The nanobody covered a largely hydrophobic surface of a long-chain-fatty-acid–CoA ligase from Pseudomonadota, where helices and strands presented aromatic and aliphatic side chains beside more polar loops. All structures and binding effects described here were computed, not measured.

Target sequence: MQNKIELDVIEPESVSSLHGLFVERVRRSPDLGAYRYFDAPRNEWQALTWAQMAEQTARWQAALIGERLNPGDRVGIMLRNCPQWIMFDQAALSLGLVVVPLYTVDRPDSVAYITQDSGMRVLLIETREQWQALRGVAGHMETVQRFVSLDTFADESEPRLTSASTWLPTQAALQPEPSCDVHALATIMYTSGTTGKPKGVMLSHRNILANARRAQDFRCPSR

Starting nanobody, numbered sequentially along the chain: EVQLQASGGGLVQPGGSLRLSCAASGIIFEILEMSWYRQAPGKQREVVATIDPRGGTNYQDSVEGRFTISRDMAKNTVYLQMNSLKPEDTAVYFCNARLPSSRLVGYWGQGTQVTVSS

The predicted pose of the binder on its target:
Amino acid sequence: MQNKIELDVIEPESVSSLHGLFVERVRRSPDLGAYRYFDAPRNEWQALTWAQMAEQTARWQAALIGERLNPGDRVGIMLRNCPQWIMFDQAALSLGLVVVPLYTVDRPDSVAYITQDSGMRVLLIETREQWQALRGVAGHMETVQRFVSLDTFADESEPRLTSASTWLPTQAALQPEPSCDVHALATIMYTSGTTGKPKGVMLSHRNILANARRAQDFRCPSR
Amino acid sequence: EVQLQASGGGLVQPGGSLRLSCAASGIIFEILEMSWYRQAPGKQREVVATIDPRGGTNYQDSVEGRFTISRDMAKNTVYLQMNSLKPEDTAVYFCNARLPSSRLVGYWGQGTQVTVSS
């Protein structure tokens, strides 16, 4: 039984953004395990350190910089729980982008609605199978300039689609976050809301940071 | 501030059932990913079941088919129905809430003891 864990808590008041919290954790604890994931080919749990997470986040940041987005632009994540979710999330937040989570169970027409309603510019997905489900509604996702898939594959009928393996640079240096207003929008969470149409719940960096003191448990991400 | 209050633990014989509850306050419940974790003596804390904001569920292999995670949006409460309990299910059970948009931010409730003994 784990009686008590002594956590090195970063005071939420000492940072002005969610990305600021990530950067400070990397500075304090670069060699500690940040995220664990199950490596099915090896049938074992693996871990990424905070330094490794920052290195990977830098690659995602560089790719997003190449999309020439503006602070306040929306990007979507439709992934299962995985380290790449956090890497893309942190890269987007570091650029002042607004993250819009989607879920693998979301129907294609709901995904299309959310992309239109949010004005989403980039959508990250996981698998070829997810893309096959979405391709029929891609014409309704006109604000999206780039679809990125973790799986490596091609679809000649959709020039906006690329694989992460092609989109990401081999390595990059993490660029500093511009000055951030803690009250700036960080994420839009879509809910079932009223009957038939998802509703966007807008959360600022401050809204999310308000809970961060008790949430800095770094032992194991959910699988 | 998010507060999680877990309850429903206890002593039960093998084959019995328990229902754990975790009431959440201080944030919009509908946007939370809710999970149950457990920790047996001398072991690491492990995820048992997860329910995402869309109601999608995932279970640890050892409990799938016996445990059911569910939620009541009106009561801001997540449940773990545990059926066909075994001695190896003995542990302190914890609820966890997190915002999917930032995996750095989550909150743990206090644990509730479940003991399955013959």

The starting design was the current lead when Ile28Met/Arg54Asn was tried. In CDR1, Ile28 grazed target Val201; in CDR2, Arg54 lay against target Tyr103 and Val105, formed a salt bridge with Asp106 and hydrogen-bonded to the Tyr190 backbone. Computed binding fell sharply. No reliable pose emerged, possibly because asparagine lacks arginine's reach and charge.

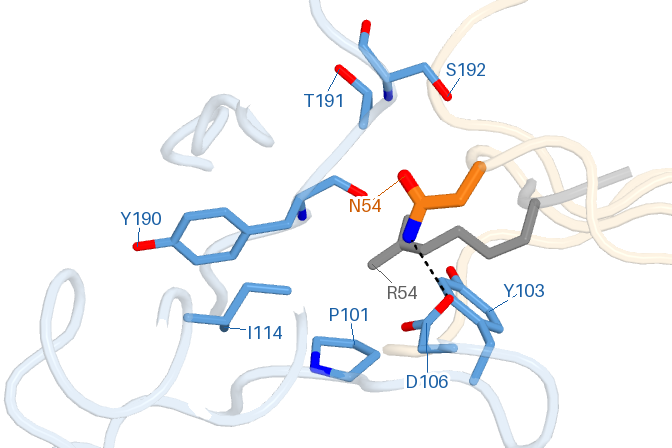
Arg54Asn near target Tyr103, Asp106 and Tyr190, with the old side chain gray, the new one orange and target residues blue. The close-ups each come from a single predicted structure, whose polar contacts are dashed; the text counts only contacts that most of the models share.

Ile28Val/Pro53Ser altered the same peripheral isoleucine and a CDR2 proline that rested on target Tyr103. This variant was expected to be a weaker binder. Val28 still grazed target Val201, and Ser53 hydrogen-bonded to the tyrosine in a shifted pose, perhaps a poor exchange for nonpolar contact.

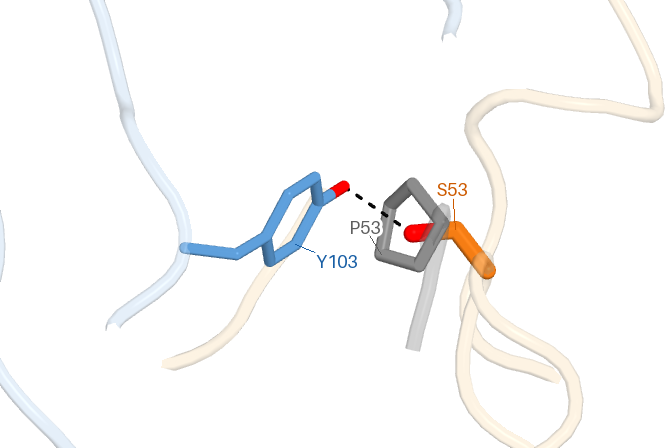
Pro53Ser beside target Tyr103.

In CDR3, Ser101Gly/Val105Ile changed residues touching target Thr187 and Ala212, respectively. Computed binding held about level, and the lead was kept. The pose shifted, with Ile105 also reaching target Ile208 and Ala215 while Gly101 made only glancing contacts, so gain and loss may have cancelled.

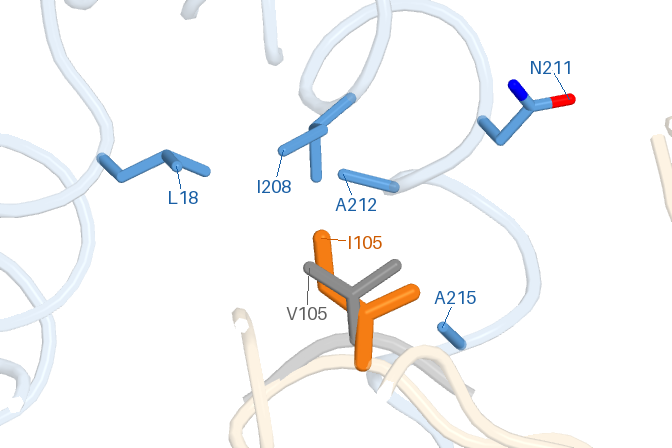
Val105Ile among target Ile208, Ala212 and Ala215.

Ile31Phe/Ser101Phe put rings in place of CDR1's Ile31, which met target Met189 and Val201, and the serine beside target Thr187. Predicted binding went down. Both rings found additional partners, but binder Asp52 left target Tyr103 and binder Arg54 lost its bond to the target backbone, suggesting that the bulk disturbed CDR2.

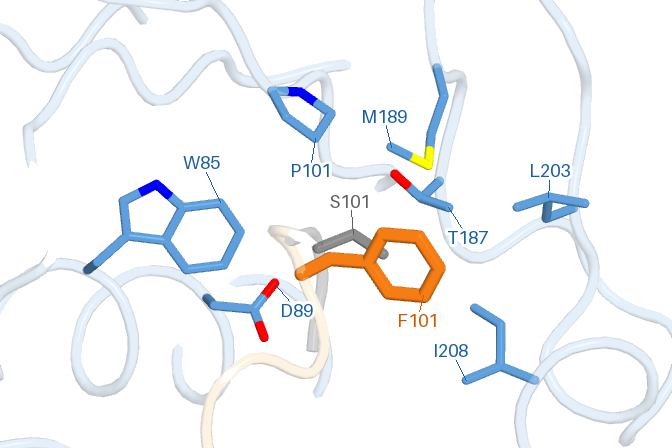
Ser101Phe among target Trp85, Thr187, Met189 and Ile208.

Glu33Gln/Arg54Gly neutralized a CDR1 glutamate hydrogen-bonded to target Asn81 and removed the arginine paired with target Asp106. A much weaker binder was predicted, with no dependable pose. This second replacement of Arg54 again implicated it as an anchor, although neither variant changed it alone.

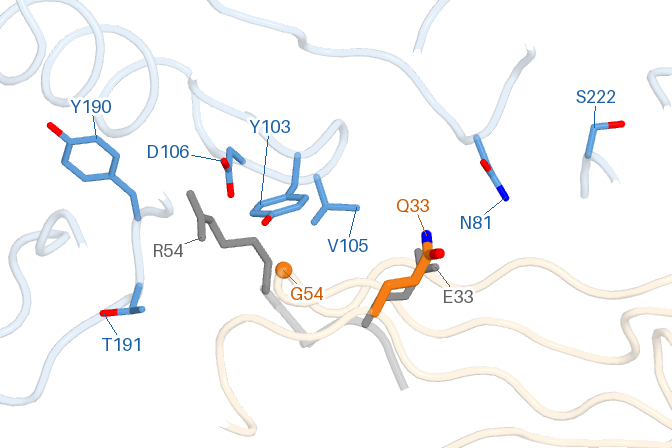
Glu33Gln/Arg54Gly with target Asn81, Tyr103 and Asp106.

Ser35Arg/Ser102Lys added positive charges at Ser35 in CDR1, which had no steady partner, and Ser102 in CDR3, which brushed target Leu18 and Ile208. Computed binding declined. Arg35 scarcely reached the target and Lys102 lay on target Trp85; neither found a salt bridge that might have repaid the cost of shedding water.

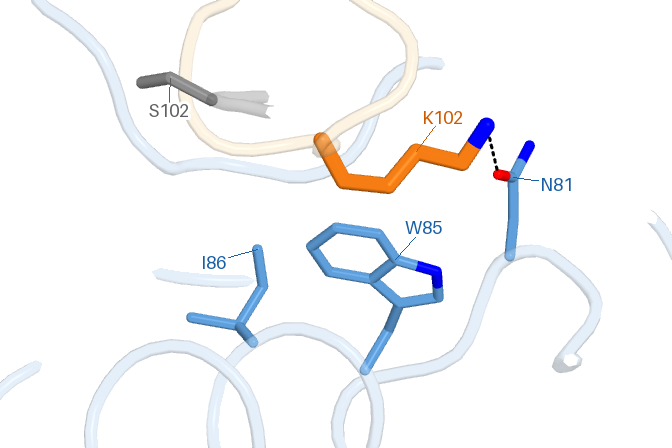
Ser102Lys near target Trp85, with the old binder laid onto the new pose.

Ser101Gly/Arg103Pro replaced the serine beside target Thr187 and a CDR3 arginine that hydrogen-bonded to target Asn81 and touched Ile86. The pair was expected to weaken binding. Both new residues only skimmed the surface, and a shift brought binder Asp52 near the like-charged target Asp106. Because glycine had been tolerated earlier, proline was the likelier cause.

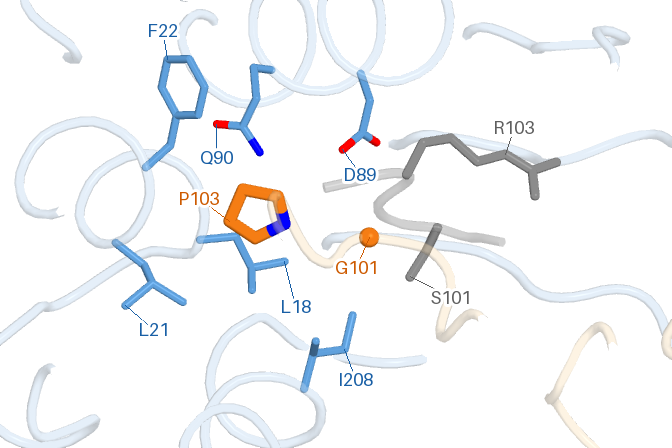
Ser101Gly/Arg103Pro near target Asp89 and Gln90, with the old binder superimposed on the new pose.

Glu33Ser/Ser101Asn revisited the partners of target Asn81 and Thr187. Computed binding dropped, leaving the starting design as the current lead. In a shifted pose, Asn101 still touched target Thr187, whereas Ser33 had no lasting contact and was probably too short to replace glutamate's hydrogen bond.

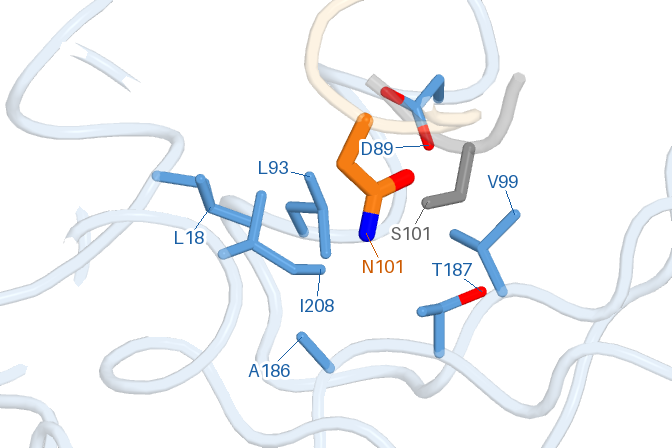
Ser101Asn near target Asp89, Thr187 and Ile208.

Within CDR2, Asp52Leu/Gly56Ser changed an aspartate lying on target Tyr103 and a glycine without steady contacts. Computed binding went up, and this variant became the current lead. Leu52 stayed on the tyrosine, Ser56 grazed target Val105, and a shift let binder Glu33 hydrogen-bond to target Tyr103. Leucine plausibly suited the ring better and removed a negative charge from the vicinity of target Asp106.

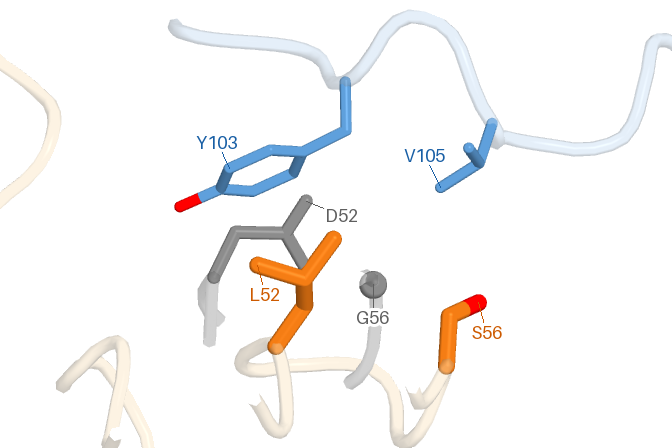
Asp52Leu/Gly56Ser beside target Tyr103 and Val105.

On this background came Glu30Asp/Glu33Ile. CDR1's Glu30 touched target Thr191 and formed a salt bridge with Lys199, while binder Glu33 held target Tyr103. The variant was expected to be a weaker binder than the current lead. Asp30 lost the salt bridge and Ile33 lost the hydrogen bond, either of which could explain the decline.

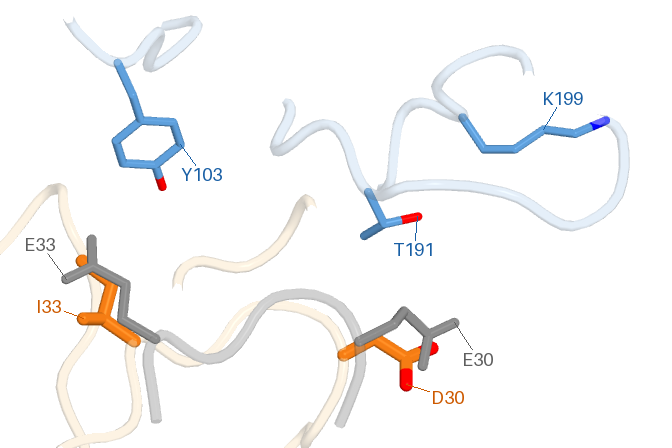
Glu30Asp/Glu33Ile with target Tyr103, Thr191 and Lys199.

Glu30Asp/Leu99Pro shortened the same salt-bridging glutamate and replaced a CDR3 leucine in light contact with target Met189. Predicted binding dropped steeply. The salt bridge disappeared, Pro99 made no steady contact, and the shifted binder lost hydrogen bonds to target Tyr103 and Asn211. Proline's constrained backbone may have distorted the base of CDR3.

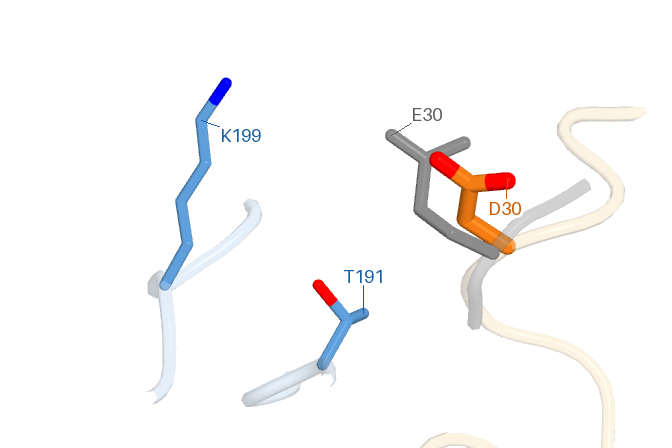
Glu30Asp beside target Thr191 and Lys199.

Pro53Leu/Arg103Phe exchanged the proline on target Tyr103 and an arginine that by now only brushed target Trp85. A stronger binder was predicted, and both mutations were carried forward. Phe103 nestled among target Leu21, Phe22, Trp50, Ile86, Gln90 and Phe218, a mostly nonpolar pocket likely to prefer a ring to a charge. Leu53 touched target Met189 and Tyr103, hydrogen-bonding to the latter through its own backbone, so either mutation could have contributed.

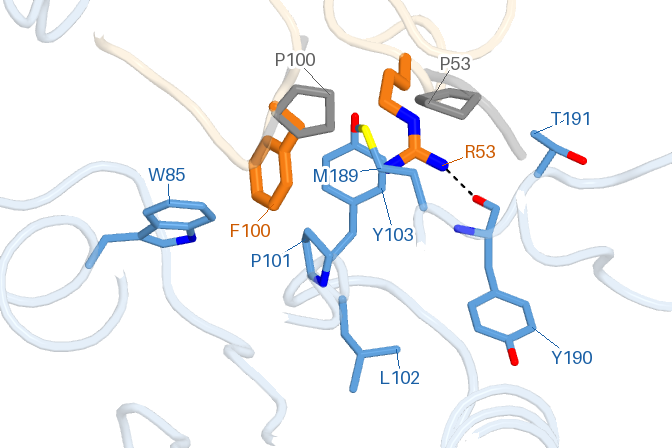
Pro53Arg/Pro100Phe near target Tyr103, Met189 and Tyr190.

That passage placed Pro53Leu/Arg103Phe one step early: immediately before it, Pro53Arg/Pro100Phe had been tried on the Asp52Leu/Gly56Ser lead. Both prolines lay on target Tyr103, and CDR3's Pro100 also met target Pro101 and Met189. Computed binding went down, and the pair was discarded. Phe100 kept those partners and Arg53 bonded to the target Tyr190 backbone, but the pose moved and binder Glu33 lost its packing against the tyrosine. The contacts did not clearly explain the decline, and Pro53Leu/Arg103Phe then became the current lead.

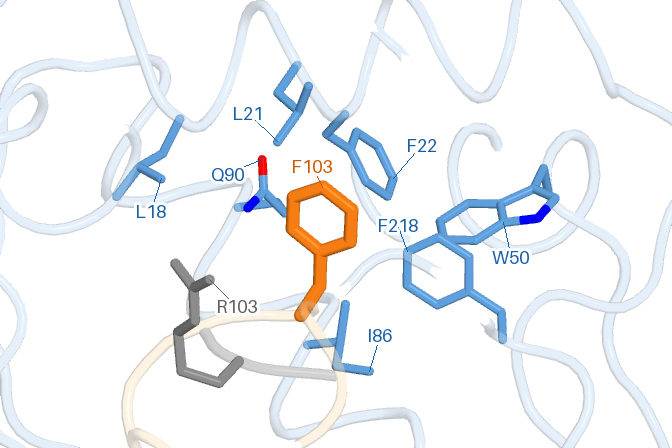
Arg103Phe among target Leu21, Phe22, Trp50, Ile86 and Phe218.

Ser101Ala/Tyr107His changed two CDR3 residues in that lead. Ser101 touched target Pro101 and hydrogen-bonded to Thr187; binder Tyr107 bonded to the target Asn211 backbone and lay against Arg214 and Ala215. Computed binding rose, and the pair was kept. Ala101 met target Ile208, His107 preserved the backbone bond, and binder Glu1 gained contacts with target Asn211 and Arg213. A small nonpolar group may have suited position 101, though its effect was not isolated.

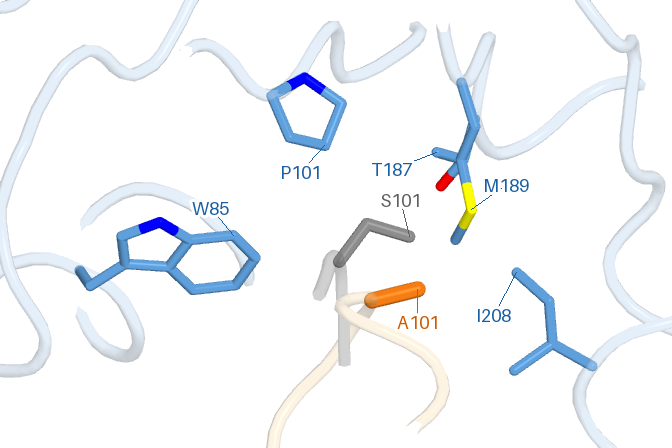
Ser101Ala among target Pro101, Thr187 and Ile208.

The best design carried Asp52Leu/Pro53Leu/Gly56Ser/Ser101Ala/Arg103Phe/Tyr107His and was expected to be a far stronger binder than the start: EVQLQASGGGLVQPGGSLRLSCAASGIIFEILEMSWYRQAPGKQREVVATILLRGSTNYQDSVEGRFTISRDMAKNTVYLQMNSLKPEDTAVYFCNARLPASFLVGHWGQGTQVTVSS

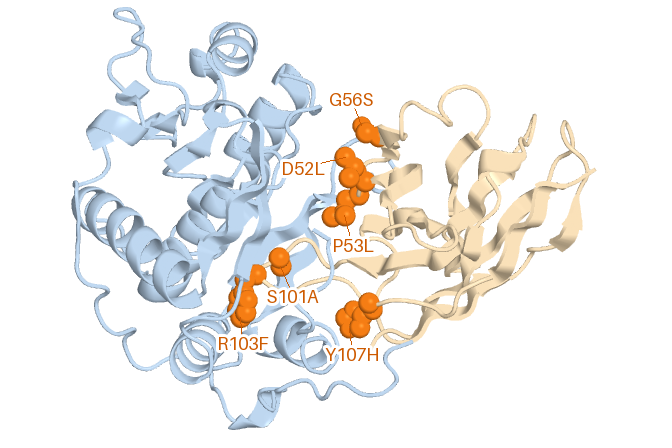
The final complex, with the target pale blue, the binder pale orange and mutated side chains as orange spheres.

The predictions favored a binder with leucines at 52 and 53 against target Tyr103, an aromatic ring at 103 in the pocket around target Phe22 and Trp50, and a small side chain at 101. Around these, they favored polar residues able to reach specific target partners: Arg54 for Asp106 and the Tyr190 backbone, Glu30 for Lys199, Glu33 for Tyr103, and His107 for the Asn211 backbone. They disfavored shortening that arginine or those glutamates, adding positive charge at binder positions 35 and 102, enlarging 31, 100 or 101, and placing proline at 99 or 103. Because the mutations came in pairs, each single-position preference remained an inference.